# Fitting a nanobody to a DUF2470 protein

The surface covered in this design belongs to a DUF2470 domain-containing protein from an Actinomycetes bacterium. It is mostly helical and draws on two stretches of the chain, one near each end.

Target sequence: MSFDPEIVAGVCGYMNSNQAENNVFMVQWLGERREATSATMIGFDETGVDFSARVGDEETVVRLPWTHEISTRDEVREQLFVLLDRAMQVYEP

Starting nanobody: DVQLQASGGGSVQAGGSLRLSCVASQNVSDFRFLGWYRQVPGSQRERVALIAIDMSDSAGSVEGRFTISRDNAKNSIYLQMNNLKPEDSAVYYCRAQNRLPYWGQGTQVTVSS

Structure prediction before any mutation:
């Protein structure tokens, strides 16, 4: 039904520790929070990923959907690249 | 003023391999995005591979046959192209971007059956 909590914690930990700039980029350009200064991946499930985005003095939850229902860690990685690709397409002048 | 110089294209028979190179005039680590695109006449450019900071992947359209890589010491990015098919024939462009995109001049890849 849902992902193993250890998988969710591992992916979120890696993304938050090593890929923080990519988190912010996705939130800014796909989550329409261009003013966000940080974004923490707080979890994901079969249909999408959630970030807590820092906007000014406040935090807001931003949900980004996957293109389809997924079930494996490899699919999570693939979908994160789909999101990054989409964000870059929006970012391109 | 960023300049990108693409090379490594050529003619190869189907099933063959090529390695494309792109040399930048400044450190490639300075760019948020590094990528390879391809274009056939009459079509828009298609992204075939991307590095976003330290994450990399290739497009589904190349079915895992292409690998993008970076060599910061040589200010270069590469595209390793394996098991080439005639439909891979195109002009291949490298791209580097923070806010403004910079493009290489292109290198022709031709795959004969």
């Amino acid at each position: 039904m849902s992902f193993d909590p250890e998988i969710v914690a591992g992916v979120c930990g890696y993304m938050n520790s090593n890929q923080a700039e990519n988190n912010v980029f996705m939130v800014q350009w796909l989550g329409e929070r261009r003013e966000a200064t940080s974004a923490t991946m707080i979890g994901f499930d079969e249909t999408g990923v959630d970030f807590s985005a820092r906007v000014g003095d406040e935090e807001t939850v931003v949900r980004l959907p996957w293109t389809h229902e997924i079930s494996t860690r490899d699919e999570v990685r693939e979908q994160l690249f789909v999101l990054l690709d989409r964000a870059m397409q929006v970012y391109e002048p | 003023d960023v300049q990108l110089q693409a090379s490594g294209g050529g003619s190869v028979q189907a099933g063959g391999s090529l390695r494309l190179s792109c040399v930048a005039s400044q450190n490639v680590s300075d760019f948020r995005f590094l990528g390879w695109y391809r274009q056939v006449p009459g079509s828009q450019r298609e992204r075939v591979a991307l590095i976003a900071i330290d994450m990399s992947d290739s497009a589904g359209s190349v079915e895992g046959r292409f690998t993008i890589s970076r060599d910061n010491a040589k200010n270069s990015i590469y595209l390793q192209m394996n098991n080439l098919k005639p439909e891979d024939s195109a002009v291949y462009y490298c791209r580097a971007q923070n806010r403004l995109p910079y493009w290489g001049q292109g290198t022709q890849v031709t795959v004969s059956s």

All structures and outcomes here come from computation, not experiment. Residues are numbered sequentially along each chain, without an antibody scheme, and CDR1, CDR2 and CDR3 are the binder's variable loops. Each candidate is built from and compared with the best design so far, called the parent sequence.

## The three variable loops

R32M+D57Y is expected to weaken binding. These changes replace charged residues in CDR1 and CDR2 with more hydrophobic ones. Neither the starting design nor the candidate can be placed reliably on the target, so contacts offer no explanation. The starting design remains the parent sequence.

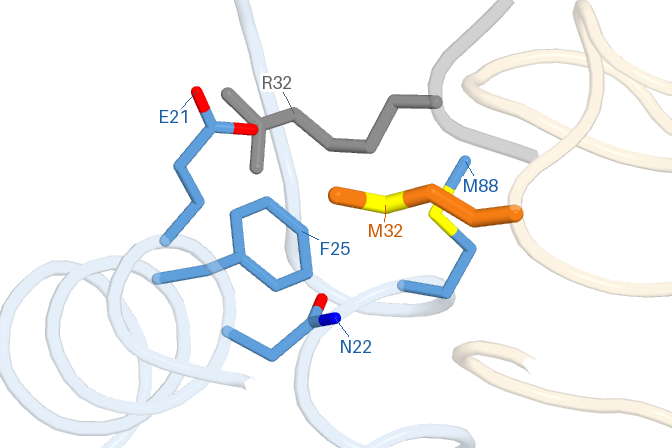
R32M near target E21, N22, F25 and M88, with the old side chain in gray, the new one in orange and target residues in blue. Only one of the repeated predictions is pictured each time, with dashes for its possible hydrogen bonds; the description keeps to bonds found in a majority of the models.

Swap in I53N+Q97M and the nanobody ends up a far stronger binder in the prediction, now with a defined position on the target. In CDR2, N53 lies against target Q19 and hydrogen bonds to it and to the backbone of target N18. In CDR3, M97 rests on target M88 and Y91. An amide plausibly suits the polar patch and methionine the hydrophobic one, although their contributions cannot be separated. Both changes are carried forward.

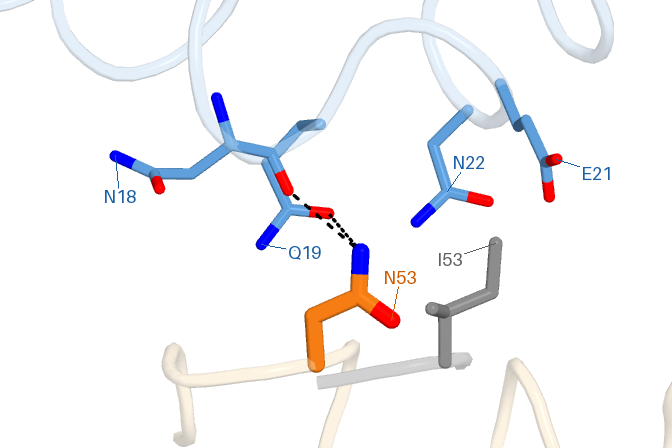
I53N beside target N18, Q19, E21 and N22.

Set against the new parent sequence, D57Y+R95K is computed to be far worse. Tyrosine keeps binder D57's contact with target F81 but cannot form its salt bridge to target R77. In CDR3, K95 pairs with target E92, whereas R95 leans on target M88. Binder Y37 also loses its hydrogen bond to target D85, so the cost may be spread across the interface.

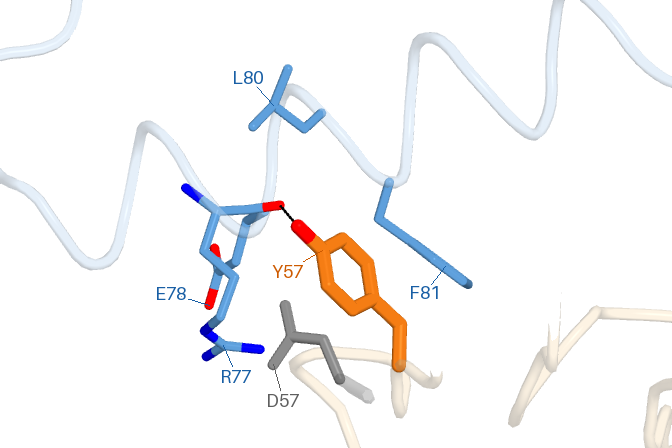
D57Y with target R77, E78, L80 and F81.

## CDR2 against target F81

Here A52G sharply lowers predicted binding. Binder A52 touches target F81 and hydrogen bonds through its backbone to target Q19, while the glycine candidate has no dependable binding mode. Removing the methyl group probably costs packing and may loosen the loop.

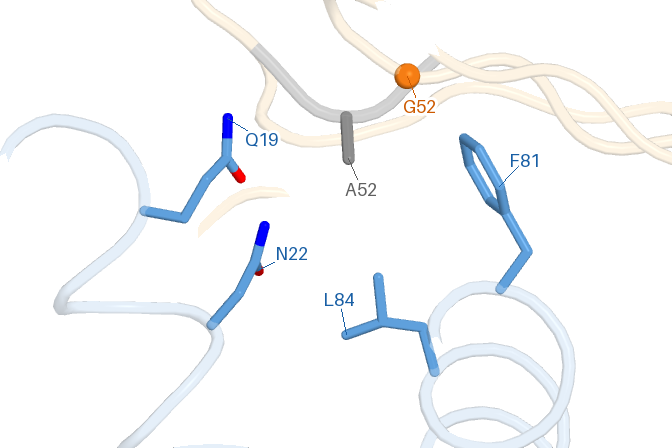
A52G among target Q19, N22, F81 and L84.

What L50Y+D57N does to modelled binding is reduce it greatly, and the binder's placement becomes uncertain. In the parent sequence, L50 sits on target F81 and M88, and D57 pairs with target R77. Tyrosine may crowd the first site, and asparagine removes the charge at the second. Either could be responsible.

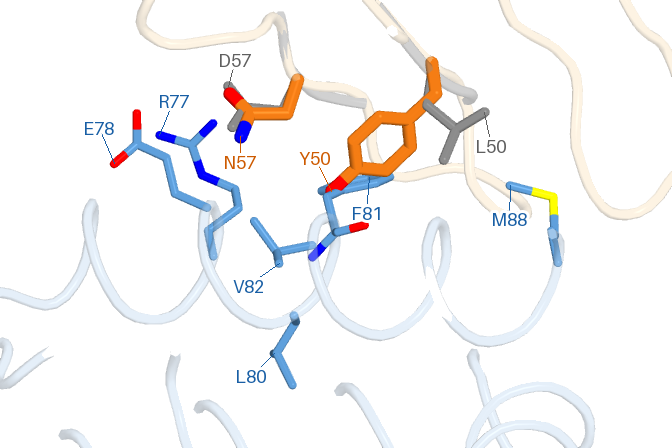
L50Y+D57N laid onto the earlier design's pose, near target R77, E78, F81 and M88.

## Around target Y91 and Q19

The predicted verdict on R99K is that binding holds about steady. This CDR3 position hydrogen bonds to target Y91 through its backbone, which either basic residue can supply. The parent sequence keeps arginine.

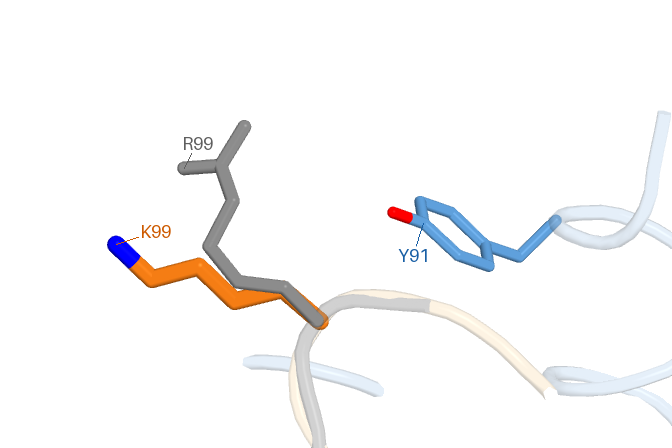
R99K next to target Y91.

A52L+S56V is expected to weaken binding greatly, and no reliable complex emerges. Binder S56 only grazes target R77 and F81, whereas A52 sits directly against that phenylalanine. Leucine may be too large for the space, although the branched valine could also disturb CDR2.

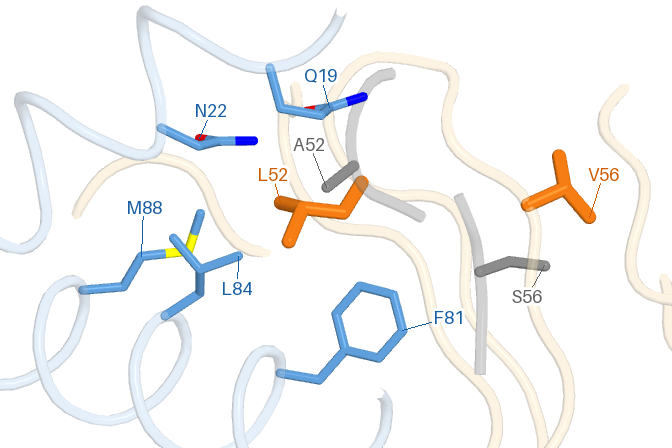
A52L+S56V with target Q19, N22, F81, L84 and M88.

With R32Q+D54N swapped in, the nanobody ends up a stronger predicted binder. Q32 gives up the arginine's contacts with target N22 and F25. N54 hydrogen bonds to target Q19, which the aspartate only brushes. Nearby, binder N53 gains a hydrogen bond to target N22, and the A52 backbone switches to that partner from Q19. Framework R47 also gains a salt bridge to target E78. The benefit may lie in this wider resettling, and both changes join the parent sequence.

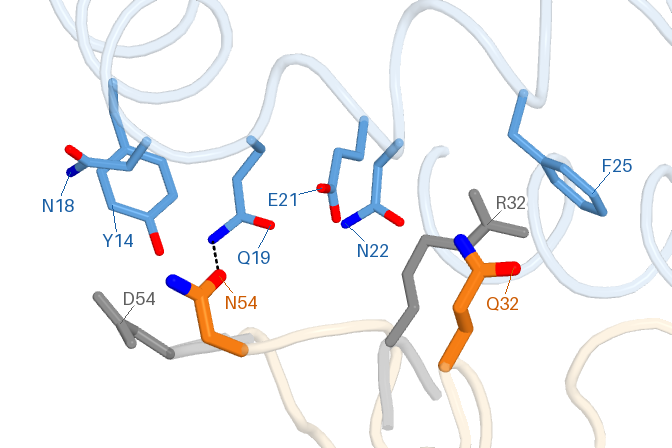
R32Q+D54N with target Y14, N18, Q19, N22 and F25.

## Binder positions 53 and 98

Compared with that parent sequence, N53S+N98F is predicted to be far worse. Serine retains the hydrogen bond to target N22 but lacks the asparagine's packing against target E21 and N22. Binder N98 skims target Y91, and F98 finds no lasting partner. The salt bridge from binder D57 to target R77 also disappears, suggesting effects beyond the changed sites.

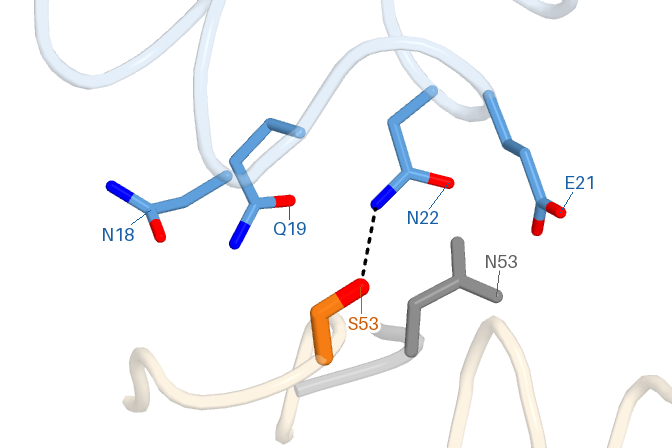
N53S beside target N18, Q19, E21 and N22.

Here N98G greatly raises computed binding. Like asparagine, glycine hardly touches target Y91, but the neighboring binder M97 now reaches target F25. A hydrogen bond from binder N54 to target Q19 and a salt bridge from binder R95 to target D85 are lost, so contacts alone do not explain so large a gain. Glycine may permit a backbone shape that seats CDR3 better. The change is carried forward.

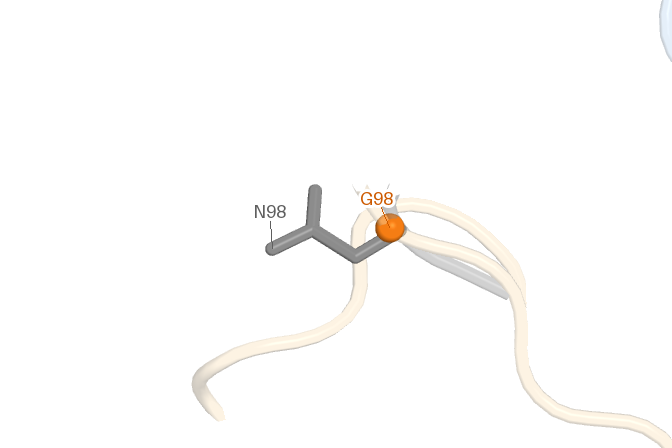
N98G, with no target residue close enough to be drawn.

## The target helix from R77 to M88

What S56D does to expected binding, relative to the updated parent sequence, is reduce it. The backbone hydrogen bond to target R77 survives, but binder D57 no longer packs against that arginine, and framework G60 loses its backbone hydrogen bond to target E78. A second carboxylate beside D57 may unsettle the loop despite the positive charge nearby.

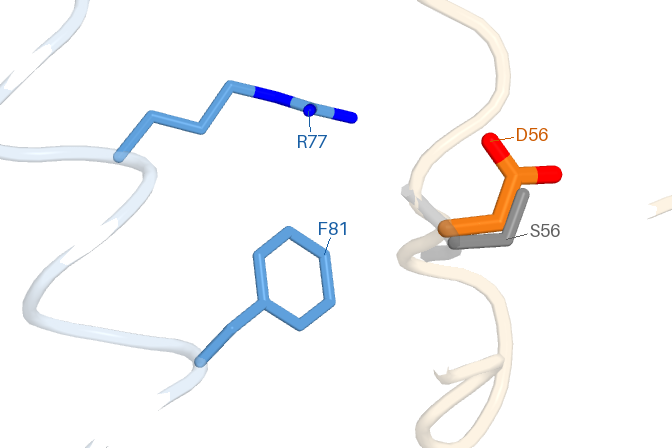
S56D with target R77 and F81.

For F33Y+L50V, the computed verdict is much worsened binding, with no trustworthy placement. In the parent sequence, F33 of CDR1 covers target F25 and M88, while L50 covers target F81 and M88. Adding a hydroxyl to one and shortening the other could each spoil this hydrophobic fit.

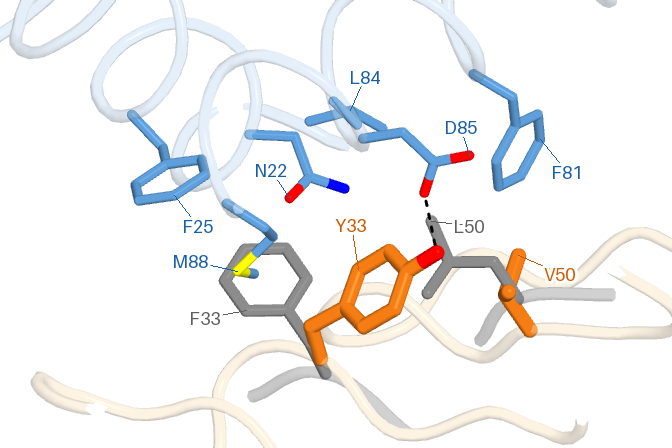
F33Y+L50V facing target F25, F81, L84 and M88.

A59Y+L100I is expected to weaken binding severely. Tyrosine, like the alanine it replaces, makes only glancing contact with target E78. In CDR3, isoleucine loses the leucine's hold on target P93. Binder Y37, D57 and G60 also lose contacts along the helix, which suggests a shift that cannot be assigned to either change alone.

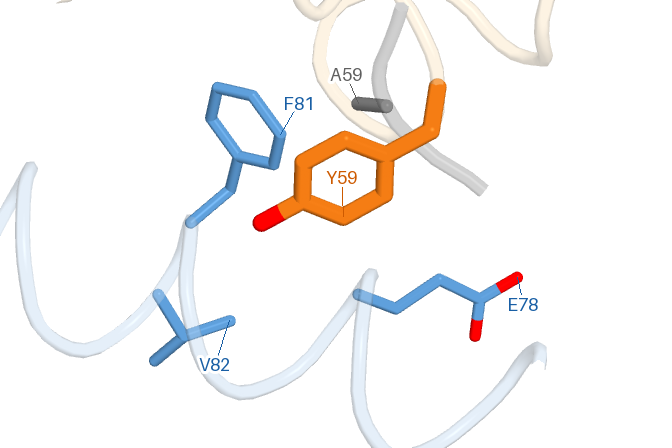
A59Y near target E78, F81 and V82.

Swap in A52V and the nanobody ends up a far weaker binder in the model. Alanine's backbone hydrogen bonds to target N22, while the valine candidate has no settled position. Taken with glycine and leucine, this suggests a site that benefits from a methyl group and has room for little more.

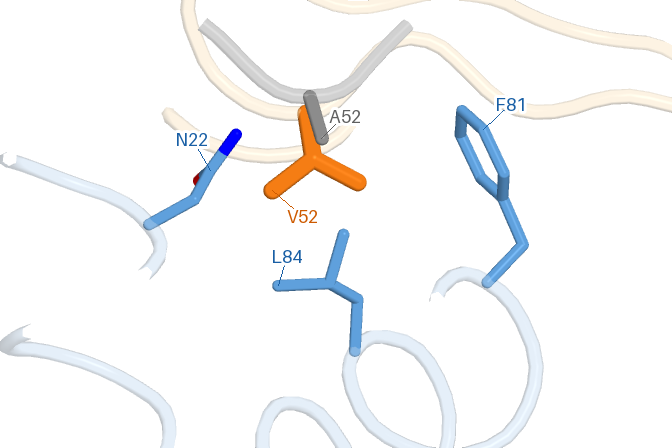
A52V among target N22, F81 and L84.

Against the parent sequence, S56H+D57W is computed to be far worse, and its docking is uncertain. Binder S56 and D57 both hold target R77, by a backbone hydrogen bond and a salt bridge respectively, and D57 also touches target F81. The two rings remove the negative charge and probably add more bulk than this site accepts.

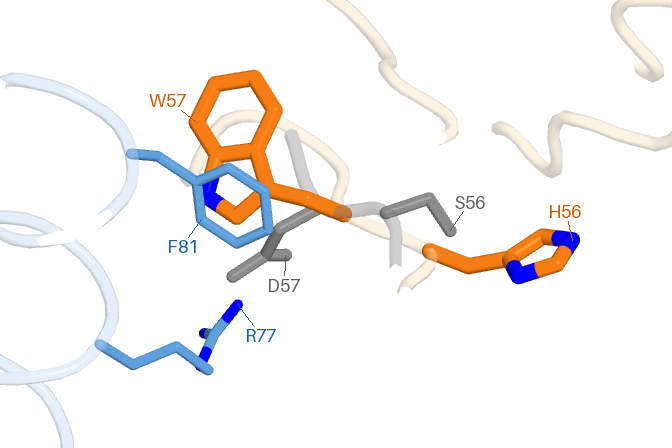
S56H+D57W beside target R77 and F81.

## CDR3 at the target's terminal loop

Here M97I+L100F lowers predicted binding. F100 still meets target P93, and I97 still meets target M88 and Y91, but methionine's contact with target F25 is gone. Binder R95 also leaves target M88. Isoleucine's shorter reach is a plausible cause, though not an isolated one, and new hydrogen bonds from binder N54 and G98 do not appear to compensate.

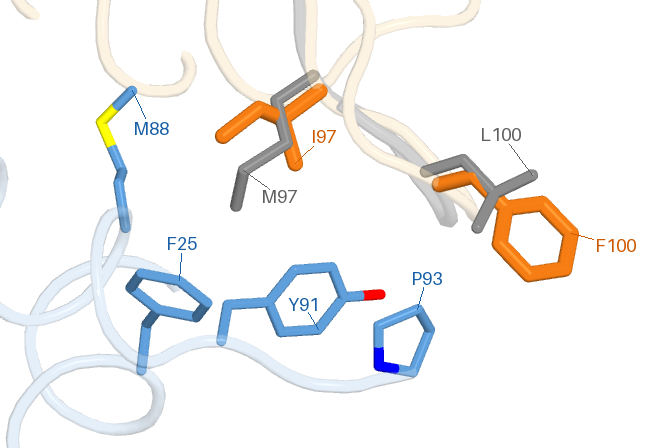
M97I+L100F with target F25, M88, Y91 and P93.

## CDR2 at the polar patch

What N54D+S58A does to modelled binding is reduce it. In place of the N54 backbone hydrogen bond to target Q19, aspartate bonds to target Y14 and N18. Alanine loses the serine's faint contact with target E78. Meanwhile binder A52 and N53 lose their hydrogen bonds to target N22, and R47 its salt bridge to target E78. The new bonds may come at the expense of more useful ones.

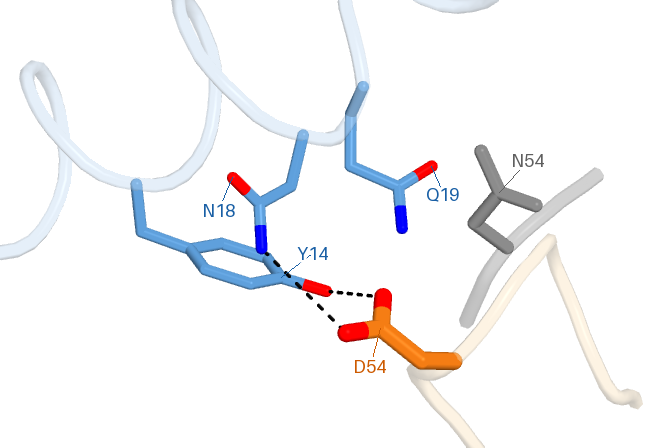
N54D with target Y14, N18 and Q19.

The predicted verdict on N54Y is greatly worsened binding. Tyrosine loses the backbone hydrogen bond to target Q19 and makes no stable contact of its own. Binder N53 lets go of target N22, and R47 of target E78. Similar losses accompany aspartate, so a small neutral amide seems to suit this loop arrangement best.

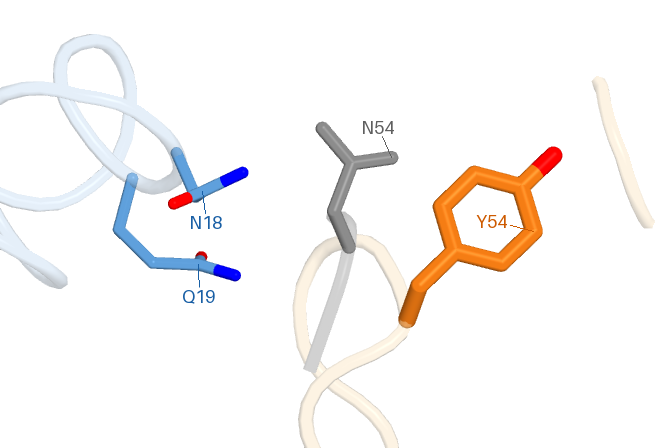
N54Y beside target N18 and Q19.

## The whole interface

The best design carries R32Q+I53N+D54N+Q97M+N98G. It is predicted to bind far better than the starting nanobody, and its interface is modelled with confidence.

Final sequence: DVQLQASGGGSVQAGGSLRLSCVASQNVSDFQFLGWYRQVPGSQRERVALIANNMSDSAGSVEGRFTISRDNAKNSIYLQMNNLKPEDSAVYYCRAMGRLPYWGQGTQVTVSS

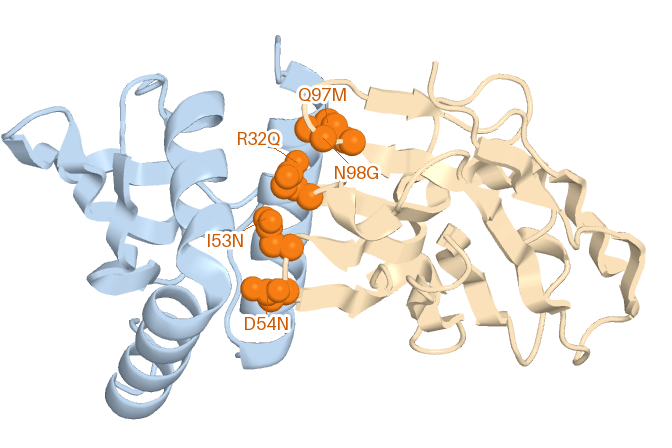
The final complex, with the target in pale blue, the binder in pale orange and side chains that differ from the start as orange spheres.

The predictions favor hydrophobic cover for target F25, F81, M88 and Y91, supplied by binder F33, L50, M55 and a long, flexible M97, with L100 on target P93. Around this center they favor complementary polar groups: binder D57 against target R77, framework R47 against target E78, and framework Y37 against target D85. For the patch at target Q19 and N22, they prefer asparagines at binder positions 53 and 54. Single changes give the clearest evidence, supporting alanine at binder position 52, asparagine at 54, serine at 56 and glycine at 98, while 99 accepts either arginine or lysine.

The predictions disfavor added bulk in CDR2, glycine at 52 and a second acid beside D57. Candidates that replace binder F33, L50, D57, M97 or L100 also fare worse, although each carries a second change. A new local contact is worth judging alongside whatever it displaces across the rest of the interface.